The target was a DUF1902 domain-containing protein from Sphingomonadaceae.

Target sequence: MRESFELKVHLDRDEDTGRWFVSSSDIPGLWLEADNPVALMERIASAAPELIELNLDEIVESCRARQDGVRVKEWKPTARPSIRPVFDSPLELAYV

Starting nanobody, numbered sequentially along the chain: EVQLVESGGGLVQAGGSLRLSCVASGIIISSNVLAWYRQPPGNERDWVATILAGATFYADSVKGRFTVSRDNAKNTLYLQMNSLEPEDTATYYCWDFTHMIWGQGTLVTVSS

Backbone model:
């Protein structure tokens, strides 16, 4: 199995302030906000490597559970993680 | 091995155009968040443009002059730079948010 290790991070927009924020994340402790989604993603990229490393055991266990019963015993913890942003508000609402 | 390699930089006169390429290997970029940054001599790295989920975003200093695009068949990110100014002189880097990797950079020099 050559599947990469994919972590979802949900980005949403606060209608009252117009700020963008992390509304949910596969990365424990990743709670960030910014004026726009580009700035928010920069902050995520800056913070995520450390949070992934600090919480790696929890992240690996969660990913194992999501493999739909496929044997994940061969999954290697050293696999390079990737981050999939999921936008829960329309990007045309963003101004950079 | 996962790599991003920029090319297309060089010396150009003010008012001219260049197209930068960033070729990815070891990854497929079709749904990634990709960006261009630049580092002017003696300064910090500045954001230039981002392409995500079909939307494009630009720094104010380059709006209307630069266009970011992606060719998924060639696994390549592009930056079309028009109406170049001396202030655009910098090393240009591509960046893949999804895999948290940078390219090595390509130098653009704009002379007056």
């Amino acid at each position: 199995m050559r599947e990469s290790f994919e972590l979802k991070v949900h980005l949403d927009r606060d209608e009252d302030t117009g700020r963008w924020f992390v509304s949910s994340s596969d990365i424990p402790g990743l709670w960030l906000e910014a004026d726009n989604p580009v700035a928010l993603m920069e902050r995520i990229a800056s913070a995520a490597p450390e949070l992934i490393e600090l919480n790696l055991d929890e992240i690996v266990e969660s990913c194992r559970a999501r493999q739909d019963g496929v044997r994940v015993k061969e999954w290697k913890p050293t696999a390079r993680p990737s981050i999939r942003p999921v936008f829960d508000s329309p990007l045309e609402l963003a101004y950079v | 091995e996962v790599q991003l390699v920029e090319s297309g930089g060089g010396l150009v006169q003010a008012g001219g155009s260049l197209r930068l390429s960033c070729v990815a290997s070891g990854i497929i970029i079709s749904s990634n968040v990709l960006a261009w940054y630049r580092q002017p001599p003696g300064n910090e790295r500045d954001w230039v443009a981002t392409i995500l989920a079909g939307a494009t975003f630009y720094a104010d200093s380059v709006k209307g002059r630069f266009t970011v695009s992606r060719d998924n068949a060639k696994n390549t990110l592009y930056l079309q730079m028009n109406s170049l100014e001396p202030e655009d002189t910098a090393t240009y880097y591509c960046w893949d948010f999804t895999h948290m990797i940078w390219g090595q950079g390509t130098l653009v020099t704009v002379s007056s």

All structures and binding changes described here were predicted by computation, and none was measured.

L52V, in CDR2, gave a better predicted binder than the starting design and became the parent. Valine lay against target F87 and L91, as leucine had. The shorter, branched side chain may fit this hydrophobic patch more easily, but the contacts alone did not explain the gain.

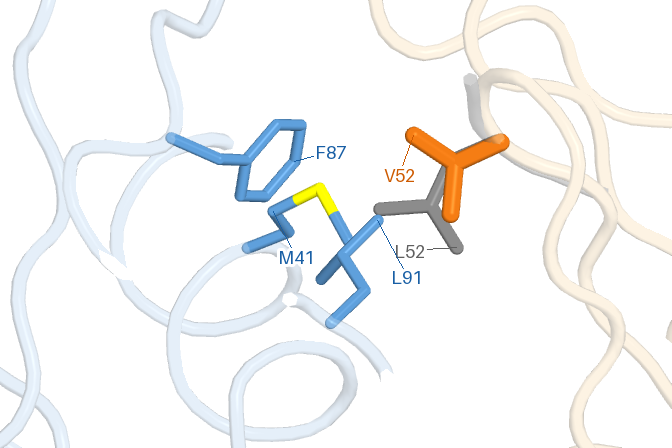
L52V near target M41, F87 and L91, with the old side chain in gray, the new one in orange and target residues in blue. Here and below, any dashes link polar atoms that lie close in one sampled model; the text goes by what most predictions agree on, which may be fewer bonds.

T50Y, also in CDR2, scored above the parent and was kept. Threonine had reached only target V38, whereas the aromatic ring extended to M41, probably covering more nonpolar surface. The gain came although binder Y37 lost its side-chain packing with target E42 and binder D46 moved near that like charge.

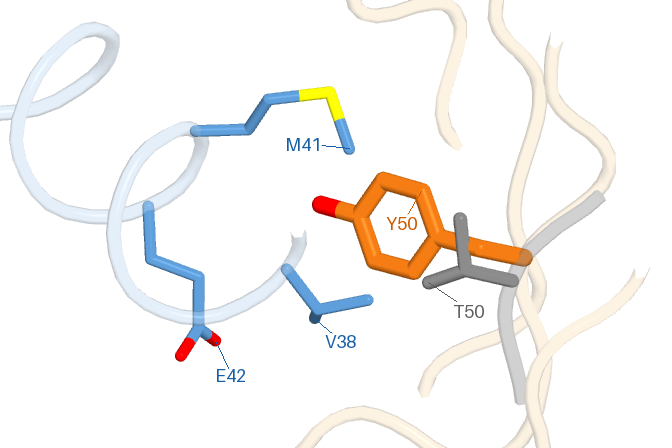
T50Y beside target V38, M41 and E42.

The CDR2 mutant Y50D/F57A/Y58H was expected to reduce affinity sharply, and could not be placed reliably on the target. In the parent, Y50 had covered target V38 and M41, F57 had met V38, L91 and V96, and Y58 had only grazed V96. Removing aromatic cover and adding an acid near target E42 were both plausible causes.

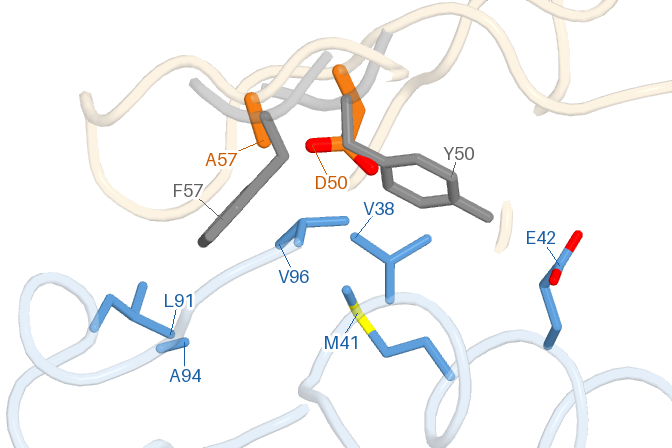
F57A and Y50D laid onto the parent's pose, with target V38, M41, E42, L91 and V96.

F57V/H99Y/I101E was a poorer predicted binder. In CDR3, Y99 gained a backbone hydrogen bond to target R80 and contact with S82, while E101 formed a salt bridge with R80. However, V57 met only target Y95 in place of V38, L91 and V96, and binder W47 and A55 also lost contacts. The polar gains apparently did not offset the lost hydrophobic burial.

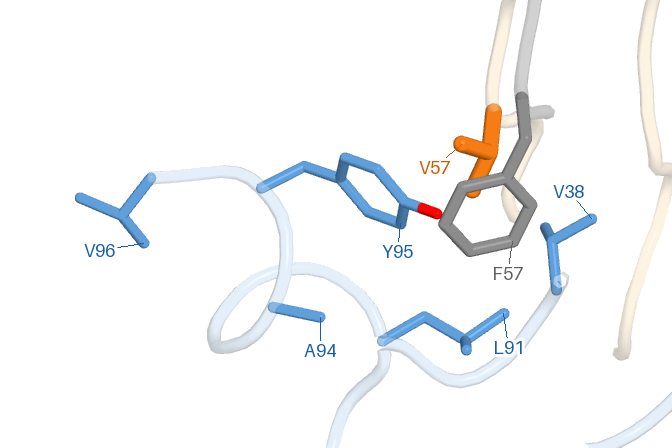
F57V among target V38, L91, A94, Y95 and V96.

F97W, in CDR3, was expected to enhance affinity and was carried forward. Tryptophan retained phenylalanine's contacts with target M41, I44, I83 and P85, gave up A45, and added a hydrogen bond to the M41 backbone. An indole can both fill a hydrophobic site and donate such a bond, which probably outweighed the contacts lost by binder Y50 and M100.

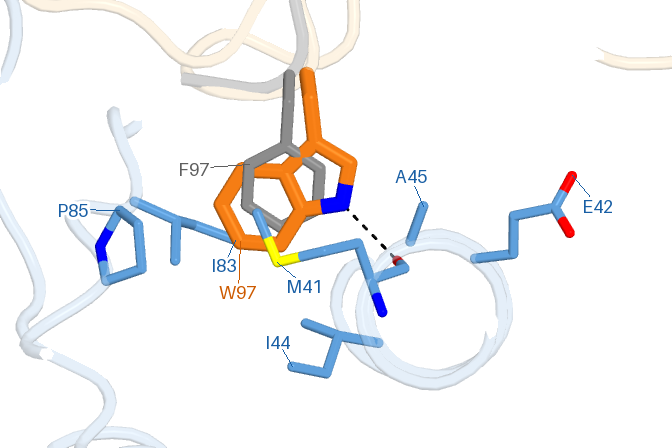
F97W with target M41, I44, A45, I83 and P85.

With V52E, the mutant scored far below the parent. Glutamate still touched target F87 but lost L91, and binder A53, A55 and F57 lost contacts with target F87, L91 and V38, respectively. A charge on this nonpolar patch was probably costly to bury and unsettled the surrounding loop.

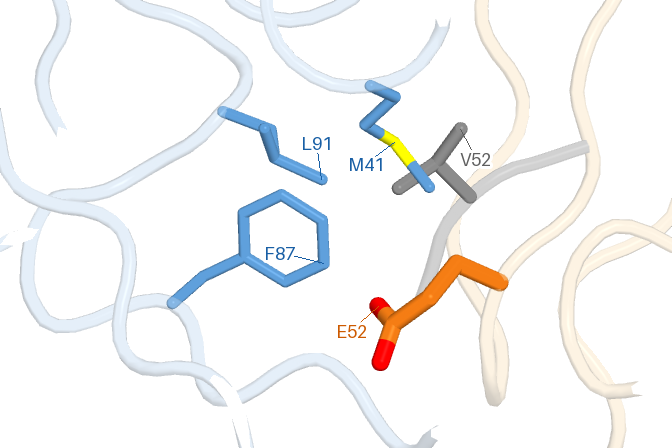
V52E near target M41, F87 and L91.

Y50T/F57Y/M100L also scored below the parent, though less severely. In CDR3, L100 extended methionine's contact with target A45 to P49 and I83. T50 still met target V38, but Y57 lost V96, and binder A53 and A55 left target F87 and L91. Weaker CDR2 packing was the likely cause, consistent with the earlier advantage of tyrosine at position 50.

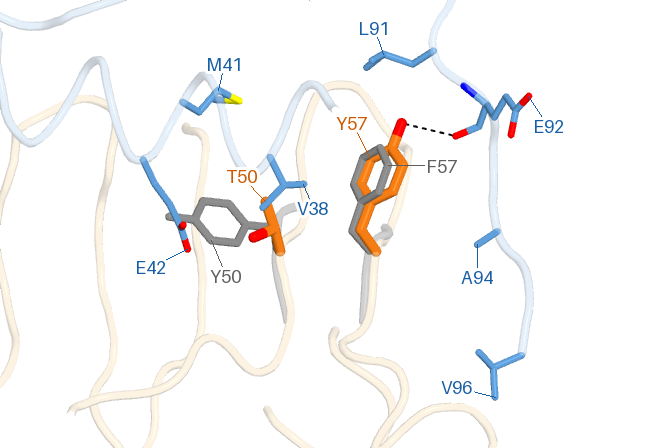
F57Y and Y50T with target V38, M41, L91 and V96.

W97Y produced a much poorer predicted binder. Tyrosine preserved the hydrogen bond to the target M41 backbone and the contacts with M41 and P85, and picked up A45, but it lost I44 and I83. Both phenylalanine and tryptophan had reached those isoleucines, suggesting that the hydrogen bond could not substitute for filling the site.

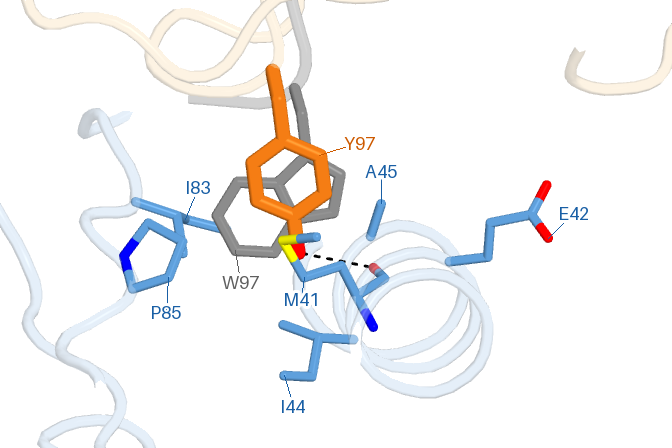
W97Y with target M41, I44, A45, I83 and P85.

G26Y, in CDR1, left predicted binding essentially unchanged and was not adopted. Glycine had only brushed target M1, and tyrosine found no lasting partner. The position appeared too peripheral for added bulk to matter.

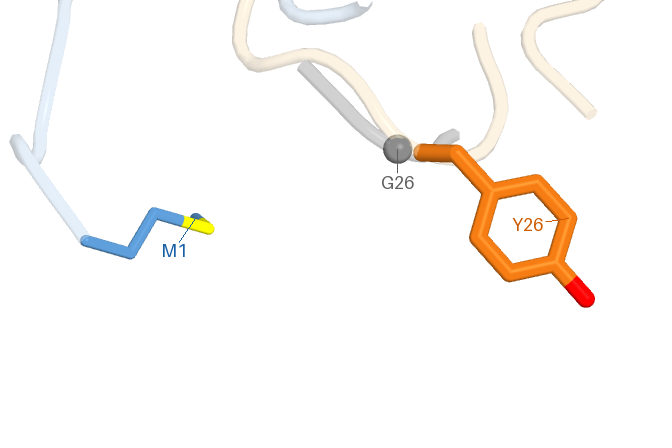
G26Y and target M1.

S31R/T98N/M100L scored above the parent and replaced it. In CDR1, R31 made a backbone hydrogen bond to target R84, where serine had had no stable contact. In CDR3, N98 kept threonine's backbone pairing with target I83 and added another hydrogen bond to that backbone, while giving up contact with S82. L100 again reached beyond target A45 to P49 and I83. Firmer attachment to the strand and broader hydrophobic contact may both have helped, but no swap was tested alone.

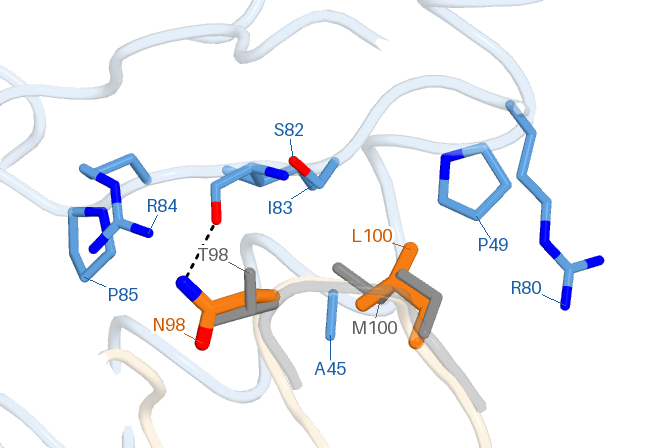
M100L and T98N with target A45, P49, S82, I83 and R84.

V52L/F57W/W95Y was expected to reduce affinity. L52 met target F87 and L91 just as valine had, and CDR3 position 95 remained in marginal contact with target A45. W57 held target V38, L91 and A94 but lost Y95. That loss may have contributed, as may the return to leucine, which had already scored below valine.

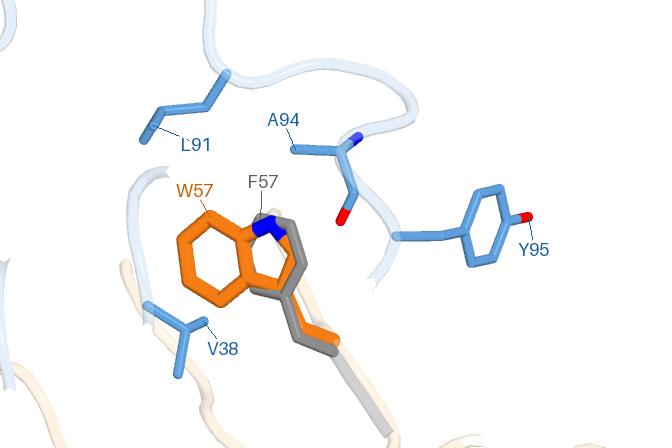
F57W among target V38, L91, A94 and Y95.

L100F scored about level with the parent, so leucine stayed. The ring kept target A45, P49 and I83 and also reached A48 and I52. The site evidently had room for a larger hydrophobic group, although the extra contact brought no predicted benefit.

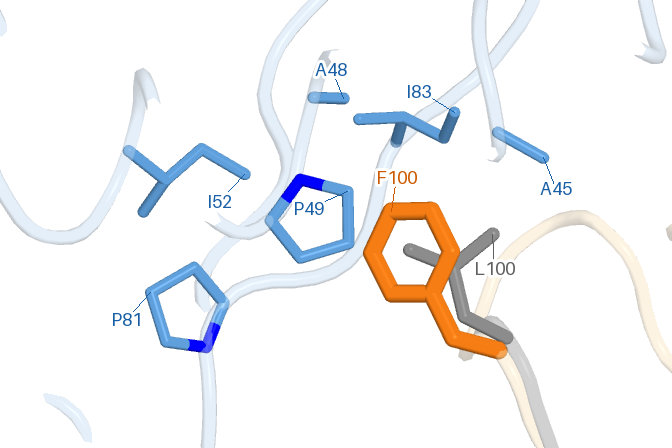
L100F with target A45, A48, P49, I52 and I83.

For W97Q, a large reduction in affinity was predicted, and no dependable binding arrangement emerged. Glutamine can donate a hydrogen bond, as tryptophan did to the target M41 backbone, but has no ring to set against M41, I44, I83 and P85. This supported the inference that the site needed nonpolar bulk above all.

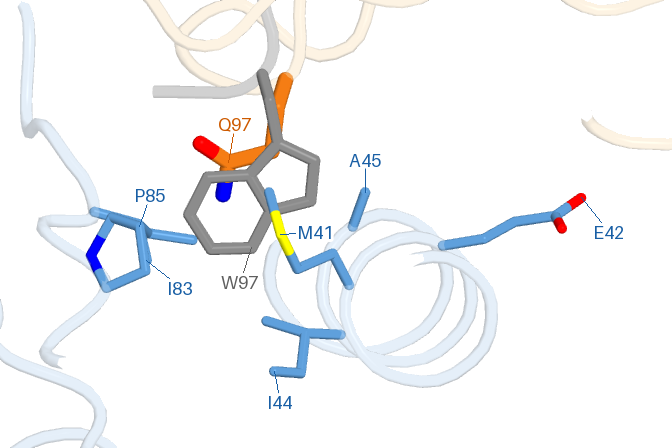
W97Q with target M41, I44, I83 and P85.

L100R was a far poorer predicted binder, and its position on the target was uncertain. Leucine had rested on target A45, P49 and I83, whose side chains offer nothing to balance a positive charge. Given the tolerance for phenylalanine, charge seemed a likelier problem than bulk.

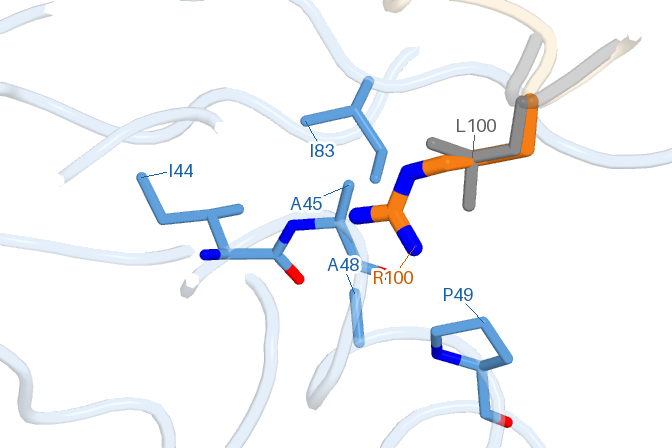
L100R laid onto the parent's pose, with target A45, P49 and I83.

W97F/N98T/L100M, which restored the starting CDR3, scored below the parent. F97 retained the hydrophobic contacts but lost the hydrogen bond to target M41. T98 kept only the backbone pairing with target I83, and M100 did not reach target P49. The result agreed with the earlier gain from tryptophan and did not separate the effects of the other swaps.

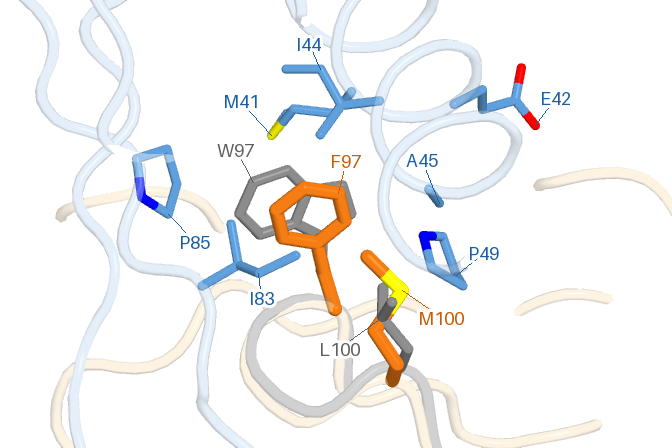
W97F and L100M with target M41, I44, A45, P49, I83 and P85.

N32Y/Y50G/A55I yielded a poorer predicted binder. In CDR1, Y32 had no stable contact, where asparagine had skimmed target R84. In CDR2, I55 added target E92 to alanine's contact with L91, but G50 left target V38 and binder T56 lost its backbone hydrogen bond to target Y95. Removal of the ring at position 50 was a plausible contributor.

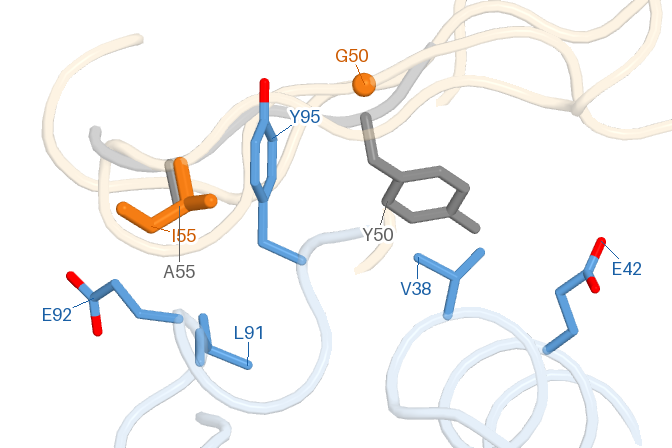
A55I and Y50G with target V38, L91, E92 and Y95.

N98R was expected to reduce affinity greatly, and the complex could not be modelled with confidence. Asparagine had been hydrogen bonded to the backbone of target I83, a residue that threonine had also paired with. A long, charged side chain may have disturbed this close approach, or been repelled by nearby target R84.

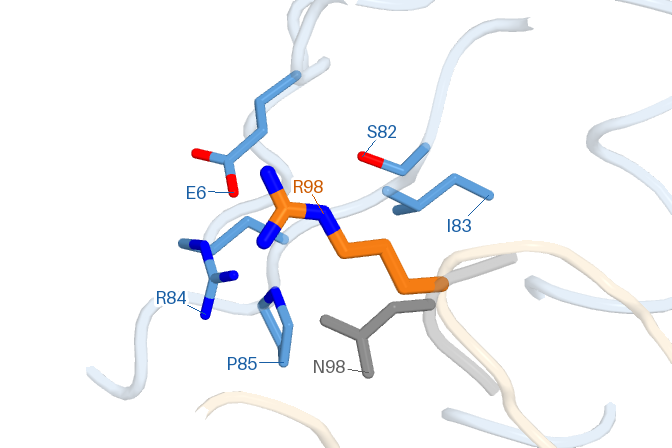
N98R laid onto the parent's pose, with target S82, I83, R84 and P85.

The best design carried S31R/T50Y/L52V/F97W/T98N/M100L. It scored far above the starting nanobody, and its interface was predicted with confidence.

Final sequence: EVQLVESGGGLVQAGGSLRLSCVASGIIISRNVLAWYRQPPGNERDWVAYIVAGATFYADSVKGRFTVSRDNAKNTLYLQMNSLEPEDTATYYCWDWNHLIWGQGTLVTVSS

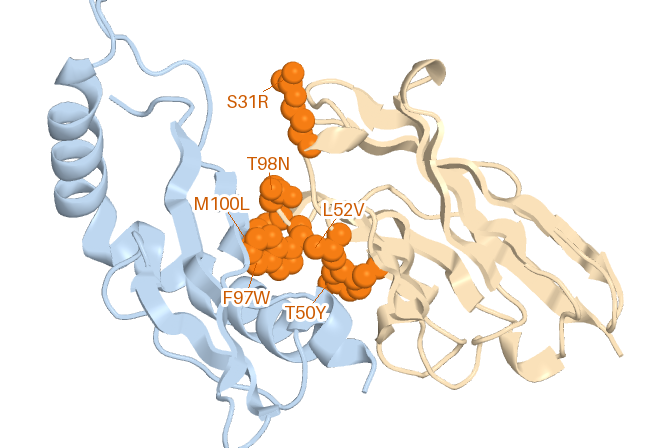
The final complex, with the target in pale blue, the binder in pale orange and side chains that differ from the start as orange spheres.

Overall, the predictions favored hydrophobic coverage of this target, secured by hydrogen bonds to its backbone. In CDR3, they favored tryptophan at binder position 97, sitting between target helix residues M41 and I44 and strand residues I83 and P85 while bonding to the M41 backbone. Position 98 suited a compact polar residue such as asparagine, paired with target I83. Position 100 called for a nonpolar side chain over target A45, P49 and I83, with leucine and phenylalanine about equal.

In CDR2, the predictions favored tyrosine at position 50 over target V38, and valine at 52 against target F87 and L91. Phenylalanine at 57 linked target V38 to L91, A94 and Y95, and every mutant replacing it scored lower, although each carried other swaps. The predictions argued against glutamate at binder position 52, arginine at 98 or 100, and tyrosine or glutamine at 97. They also suggested that peripheral bulk adds little, and that a salt bridge at the edge is unlikely to repay lost hydrophobic packing.